# A minibinder at the surface of a DsbD N-terminal domain protein

The target is a thiol:disulfide interchange protein DsbD N-terminal domain-containing protein from Bacteroidota.

Target sequence: MKHIFALTIAATMAFVSVRAQDPVQWQYTARKVDAVTWEIHLTATIQAGWHVYAQHQPKDAIASPTAIHFASNPLVKLEGAIKEIGQLQHEKIEALDITQLQYENQVDFVQRVKVKTAGNAAVKTNITGQVNFQTCTETSCLPPETKSFSVKLQ

Starting minibinder, 81 residues: SYLENGQRLYDENMALLAELEAALADSKAGNPPPPGPLPAKVTVADVPGLSLDQIEEAIDTTDKKIDALEPFAESYMRQAQ

Backbone model:
């Protein structure tokens, strides 16, 4: 019994050490607002000491802003801009005289969608797309990353 | 793109730093340019006209810009791994 558990733990630990630096965890959810309206939430949980950049930056910024692209889906219509819910920070880089916009701890990116339905029939479909983002500390940056997402409307 | 902004600024300031350090060595050889105010943006083309004091100030400023740019420029180079 104990030898089997020891082997399992060793294999799990080897897996974990291959992916040691991943300071941003994404969750993708759908929240129904009314009969035809849903909110798609892309929620970043950000490790202490790291930050992620807002979607909109001054033109002279050098960090990669968060960019979210929804794949075409004939059953839904995107409605409005993607909202950001979080504590927005203004980072001044004095040497460059630029300001960049970022979040720590957590930020929620929210897209409103309307389902295209004839009457009250339930629509079951996946909302898919990609999020491109960059994360940094005060002194270090990871390369920009792309994550694919899929969220079921149920 | 923002990625291109960071890389361009890093490359420009690295080239400027190299030119300023070469000009500093020449000024120590007894050939300083006339004094004048430092331009708001110093480029490689400006360097021959800088005084010794302006060269030293520009080196300090350029070093600080490179330090601020380096994390972003390095992150983009590591992307190809």
């Amino acid at each position: 019994m104990k030898h089997i558990f020891a082997l399992t733990i060793a294999a799990t630990m080897a897996f974990v050490s291959v992916r040691a630096q991943d300071p941003v965890q994404w969750q993708y959810t759908a929240r129904k607002v009314d009969a035809v309206t849903w909110e798609i939430h892309l929620t970043a949980t950000i490790q202490a000491g790291w930050h992620v950049y807002a979607q909109h930056q001054p033109k002279d910024a050098i960090a990669s802003p968060t960019a979210i692209h929804f794949a075409s889906n004939p059953l839904v219509k995107l409605e409005g801009a993607i909202k950001e819910i979080g504590q927005l920070q203004h980072e001044k880089i004095e040497a460059l005289d630029i300001t960049q916009l970022q979040y720590e701890n957590q930020v929620d990116f929210v897209q409103r969608v309307k389902v295209k339905t004839a009457g009250n029939a339930a629509v079951k479909t996946n909302i898919t797309g990609q999020v491109n983002f960059q994360t940094c500390t005060e002194t270090s940056c990871l390369p920009p990353e792309t994550k694919s997402f899929s969220v079921k409307l149920q | 793109s923002y990625l291109e902004n960071g890389q361009r600024l890093y490359d420009e300031n690295m080239a400027l730093l190299a030119e300023l350090e070469a000009a500093l060595a020449d000024s120590k050889a007894g050939n300083p340019p006339p004094p004048g105010p430092l331009p708001a943006k110093v480029t490689v083309a400006d360097v021959p006209g800088l005084s010794l004091d302006q060269i030293e100030e520009a080196i300090d400023t350029t070093d600080k810009k490179i330090d601020a740019l380096e994390p972003f420029a390095e992150s983009y180079m590591r992307q190809a791994q």

The site consists mostly of loops. Target I62 and A63 lie on one, and T139 through P144 on another, with strand residues Y53, Q134 and C136 and helical A95 and L96 nearby.

From the binder's first helix, Y2 rests on target Q57, A61 and P65, while N5 hydrogen-bonds to the backbone of K59 and A61. From its third helix, K65, A68 and L69 gather around target L96, P71 meets T139 and S140, and F72 spans I62, A63, C136 and C141. Further along, S75 hydrogen-bonds to target Q134, and Y76 to the backbone of I62.

All complexes here are modelled, and every binding outcome is a prediction drawn from them, not a measurement. Each mutant is built on and compared with the template, the best design so far. Substitutions always refer to the binder.

## Y2->T and F72->V

With Y2->T and F72->V, predicted affinity falls. T2 leaves target Q57 but hydrogen-bonds to the A63 backbone. V72 retains target I62 and A63 yet loses C136 and C141, suggesting that valine is too short to span the site.

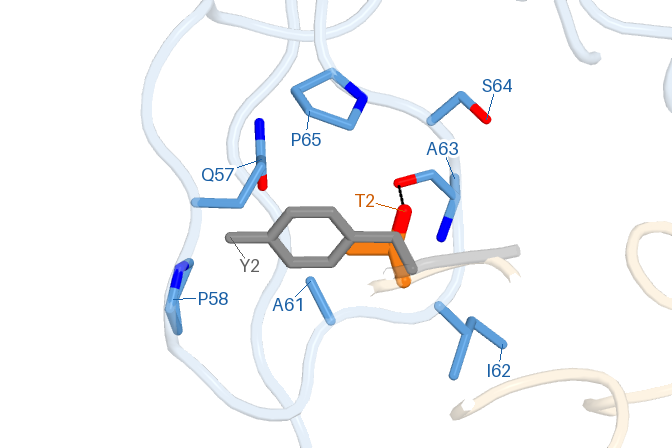
Y2->T beside target Q57 and A61 to P65, with the old side chain gray, the new one orange and target residues blue. In every panel, a dashed line is a polar contact in that particular model; some don't hold up in repeat predictions, and the text doesn't count them.

## P71->F and Y76->F

P71->F with Y76->F versus the template: predicted to be far weaker. The binder shifts, and F71 lies along target E138 to C141. Lacking the tyrosine hydroxyl, F76 loses the hydrogen bond to target I62, and it also leaves P144. Either substitution could be responsible.

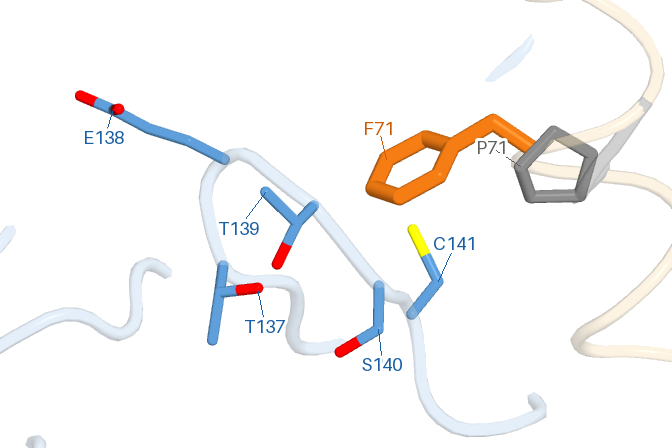
An overlay shows P71->F beside target T137 to C141.

## P32->D and Q79->M

The binder bearing P32->D and Q79->M is predicted to hold the target better than the template does. Near the end of the third helix, Q79 only grazes target P143 and P144, whereas M79 settles against P144, as does binder L3. A flexible, nonpolar side chain plausibly suits the proline ring. Loop position 32 has no lasting target contact either way, though a contribution cannot be excluded. Both substitutions enter the template.

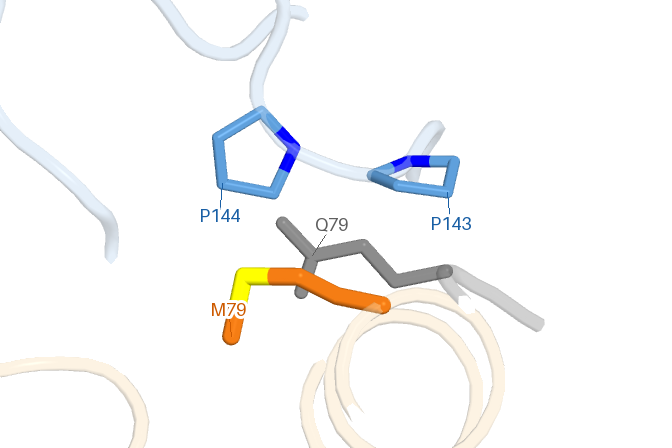
Q79->M beside target P143 and P144.

## L69->E and F72->Y

Note that L69->E with F72->Y is expected to weaken the complex. Y72 keeps the ring's contacts and adds hydrogen bonds to target Y53 and Q100. E69 still meets target L96, but binder K65 loses A95. The cost may come from placing a charge against leucine, or from stripping water off the new hydroxyl.

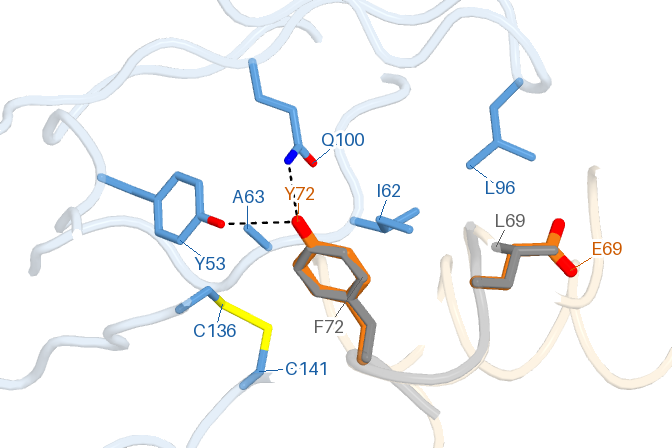
F72->Y and L69->E with target Y53, I62, L96, Q100 and C141.

## Y2->S and L69->I

Y2->S and L69->I render the binder about as potent as before, by prediction. S2 gives up target Q57 and P65 but hydrogen-bonds to the backbone of A61 and A63, while binder Y76 gains bonds to the backbone of target I62 and S64. These may offset the missing ring. I69 preserves the nonpolar contact with target L96. Neither substitution is kept.

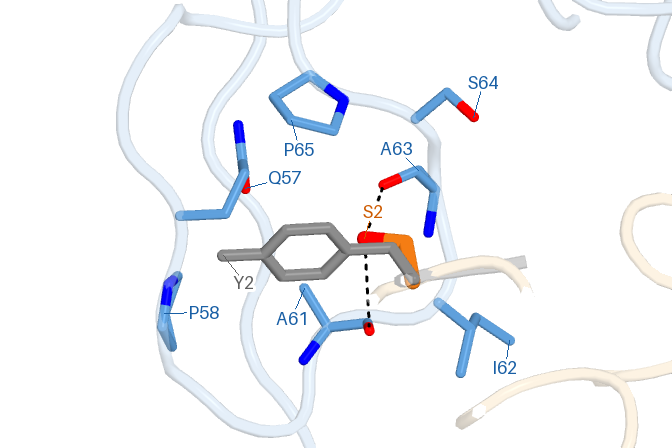
Y2->S beside target Q57, A61, A63 and P65.

## Y2->F and F72->Q

With Y2->F and F72->Q, computed affinity drops sharply. The mutant cannot be placed reliably, so its contacts offer no explanation. Polar glutamine is plausibly a poor replacement for a ring between target I62 and the cysteines, although F2 may also matter.

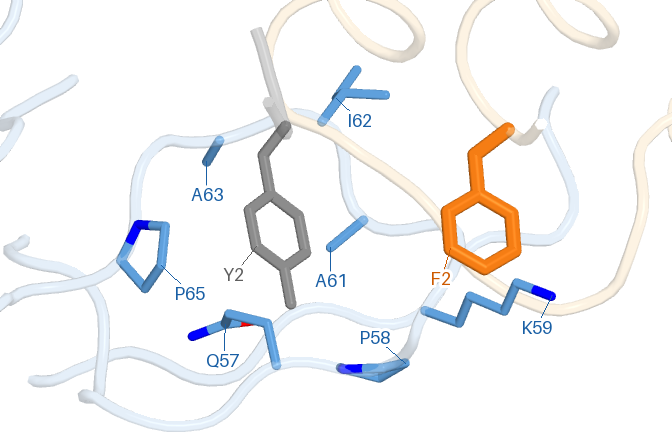
An overlay shows Y2->F near target Q57, A61, I62 and P65.

## L69->F and P71->F

L69->F with P71->F versus the template: much weaker in prediction. No trustworthy binding geometry emerges. Larger rings might crowd target L96 and T139 to C141, which leucine and proline touch in the template, but this is conjecture.

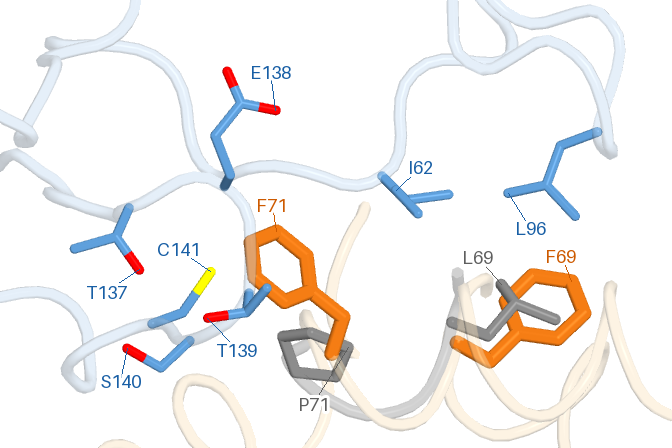
An overlay shows P71->F and L69->F with target I62, L96 and T137 to C141.

## G6->I and S27->R

The binder bearing G6->I and S27->R, both in the first helix, is expected to bind more tightly than the template. G6 scarcely reaches target I62, whereas I6 lays a branched hydrocarbon against it, probably burying more nonpolar surface. Binder Y2 trades target Q57 and A61 for contact and a hydrogen bond with S64, and N5 gains target D60. Position 27 stays out of the interface, making I6 the likelier contributor. Both substitutions are carried forward.

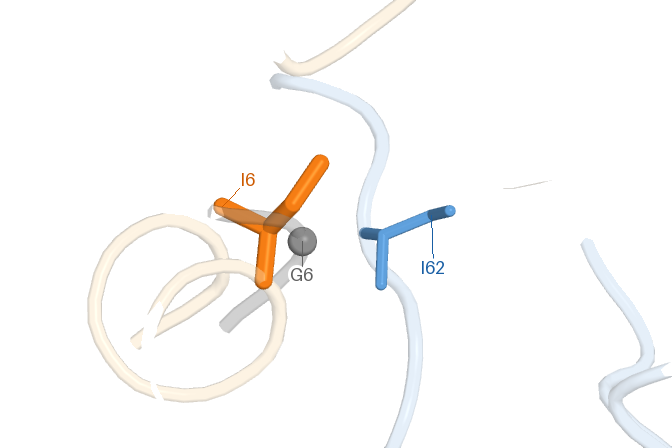
G6->I beside target I62.

## E70->Y and S75->M

E70->Y with S75->M is expected to loosen the complex. Y70 loses the glutamate's hydrogen bond to target H3. M75 abandons the serine's bond to target Q134 and contact with C141, reaching P143 and P144 instead. Binder Y76 also loses its bonds to the target backbone, so the new packing seems not to repay the polar losses.

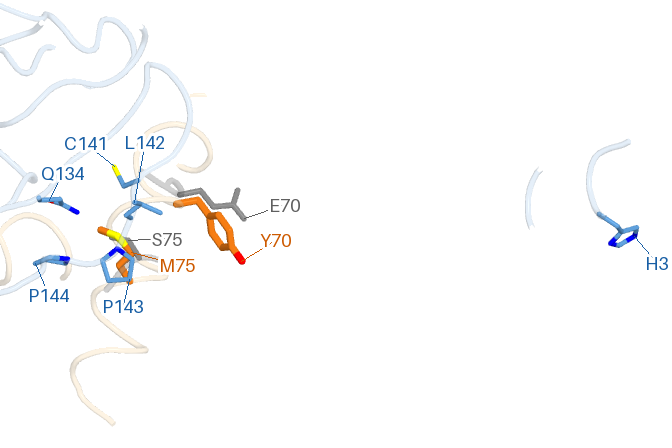
S75->M and E70->Y with target H3, Q134 and C141 to P144.

## P71->F and R78->D

P71->F and R78->D make the modelled binder far less potent. In the template's third helix, R78 hydrogen-bonds to the backbone of target C141 and leans on P143; the short, acidic D78 does neither. F71 only brushes target T139, and the binder is displaced, taking Y2 over to target Q134 and C141.

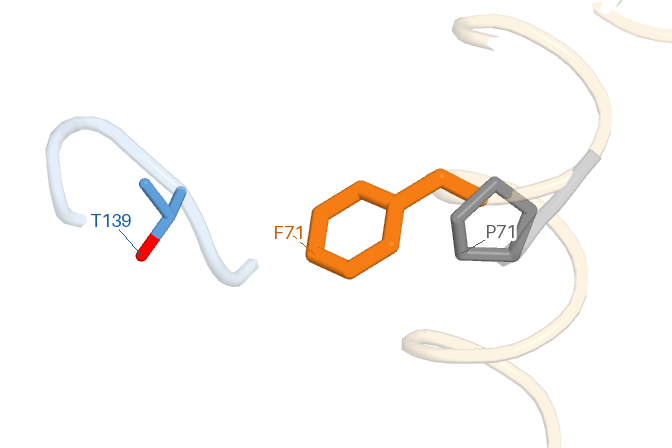
An overlay shows P71->F near target T139.

## Y2->M and R78->M

With Y2->M and R78->M, predicted affinity declines. M2 keeps target I62 and A63 but loses P65 and the hydrogen bond to S64. M78 keeps target P143 but loses the bond to C141. At both positions, methionine appears to supply packing without replacing the polar group.

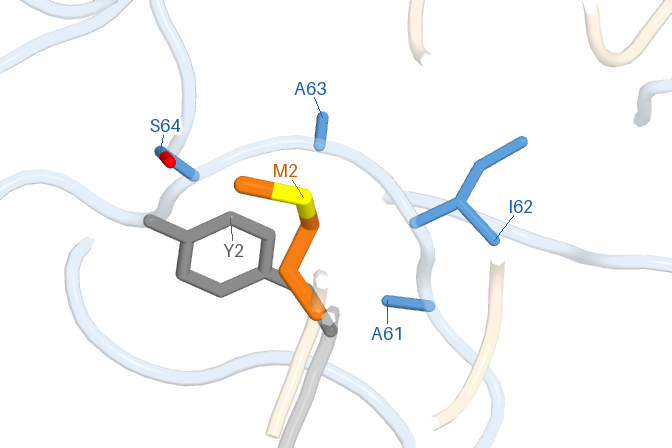
An overlay shows Y2->M beside target A61 to S64.

## K64->P and P71->R

K64->P with P71->R versus the template: far weaker, as computed. Position 64 loses a glancing contact with target A95, R71 fails to hold T139 and S140, and the binder changes position. A new proline may distort the third helix, while arginine may fit poorly where compact P71 sits.

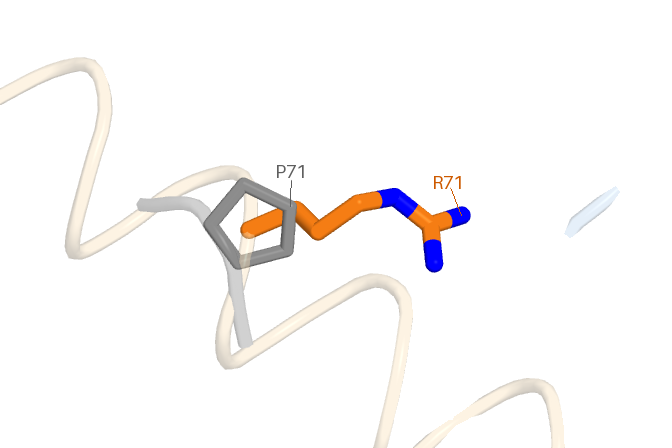
An overlay shows P71->R, with no target residue near enough to draw.

## K64->W and F72->V

The binder bearing K64->W and F72->V is predicted to bind much less well than the template. W64, like lysine, merely skims target A95. In a rearranged complex, V72 meets target I93 and L96 instead of Y53, I62, A63 and the cysteines. This again suggests that valine cannot fill the ring's place.

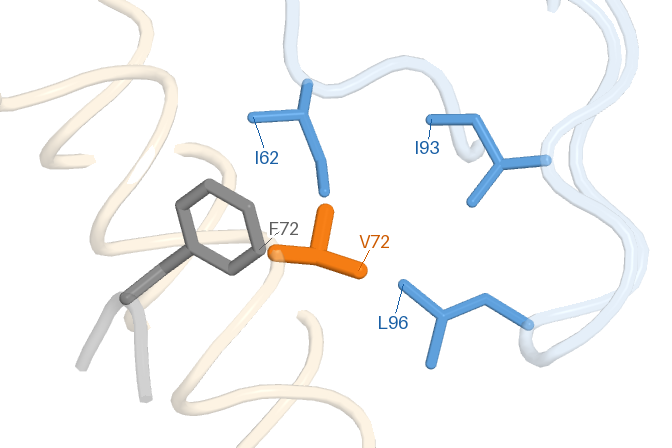
An overlay shows F72->V with target I62, I93 and L96.

## P71->F and F72->Y

Note that P71->F with F72->Y is expected to weaken the complex greatly. F71 loses target S140 and hardly reaches T139, while Y72 moves off the cysteines to lie on target I62, I93 and L96. Tyrosine stays in place in the earlier mutant that retains P71, so F71 is the likelier cause of the displacement.

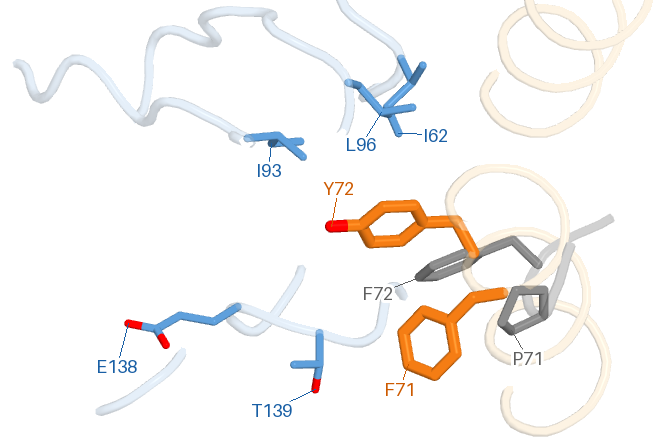
An overlay shows F72->Y and P71->F with target I62, I93, L96 and T139.

## K65->R and E70->I

K65->R and E70->I leave predicted binding potency about where it is. R65 covers target A95 and L96 as lysine does, presumably with its similar hydrocarbon stem. I70 forfeits the hydrogen bond to target H3, which therefore seems dispensable. The template is unchanged.

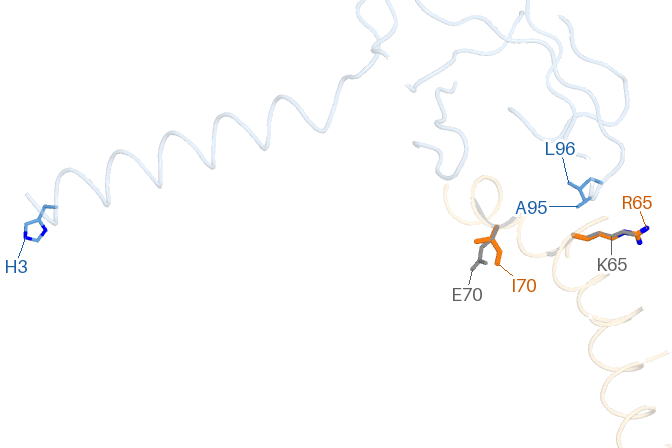
K65->R and E70->I with target H3, A95 and L96.

## L69->D and R78->M

With L69->D and R78->M, modelled affinity falls steeply. D69 has only marginal contact with target L96 and I62, and M78 again keeps P143 without bonding to C141. The loss exceeds that of the other M78 mutant, suggesting that a short carboxylate suits this nonpolar patch poorly.

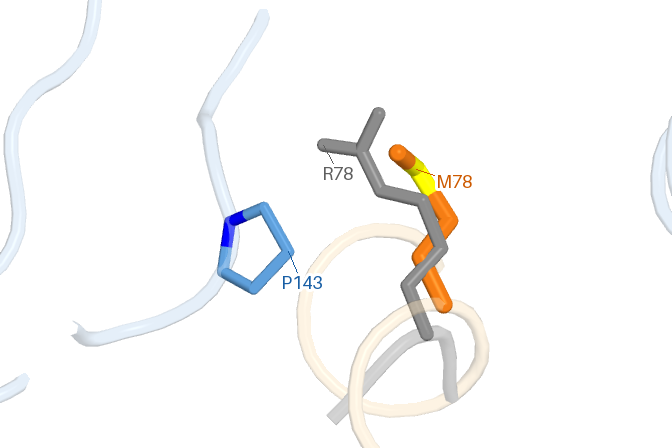
An overlay shows R78->M beside target P143.

## P71->F and F72->D

P71->F with F72->D versus the template: predicted to be much weaker. The model gives no dependable placement from which to read contacts. Besides removing proline from beside target T139 and S140, the pair would put a charge in the largely nonpolar space that F72 occupies.

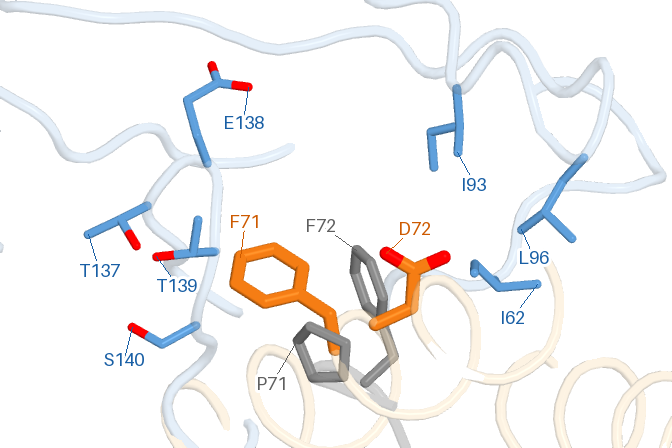
An overlay shows F72->D and P71->F with target I62, I93, L96 and T137 to S140.

## E70->T and S75->M

The binder bearing E70->T and S75->M is expected to hold the target less well than the template. T70 loses target H3, M75 again leaves Q134 for P143 and P144, and binder Y76 again loses its backbone partners. Since an earlier mutant tolerates losing H3, M75 is the more probable cause.

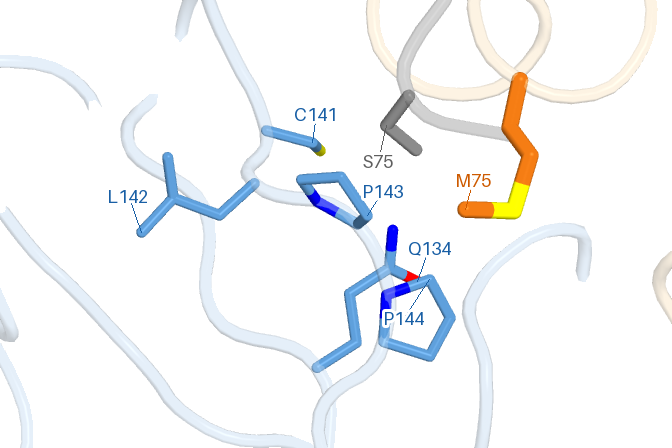
S75->M beside target Q134 and C141 to P144.

## The resulting binder

The best design carries G6->I, S27->R, P32->D and Q79->M. It is predicted to bind far better than the starting design, and its interface is modelled with confidence. That interface also includes a salt bridge from binder D67 to target K2.

Final sequence: SYLENIQRLYDENMALLAELEAALADRKAGNDPPPGPLPAKVTVADVPGLSLDQIEEAIDTTDKKIDALEPFAESYMRMAQ

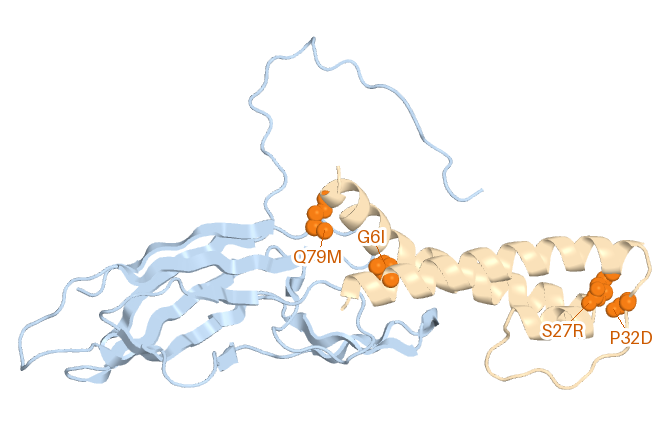
The whole final complex, with the target pale blue, the binder pale orange and side chains that differ from the start as orange spheres.

## What this target wants from a binder

Because substitutions come in pairs, preferences at single positions are inferences. The predictions favor a third helix with compact P71 against target T139 and S140, and the nonpolar ring of F72 between target I62 and the cysteines. Around these, they favor aliphatic side chains: isoleucine at 6 for target I62, leucine or isoleucine at 69 for L96, and methionine at 79 for P144.

They also favor hydrogen bonds, especially to exposed loop backbone. Tyrosine or serine at binder position 2, together with Y76, serves the target's I62 loop, as does the untested N5. Small S75 reaches target Q134, and long R78 reaches C141. Binder position 65 accepts arginine, and position 70 appears tolerant.

The predictions argue against bulky replacements at 71, small or polar residues at 72, acids at 69, and exchanging the hydrogen-bonding groups at 75, 76 and 78 for nonpolar ones. The predicted gains accompany added nonpolar packing where the binder only just reaches the target, with the central residues left intact.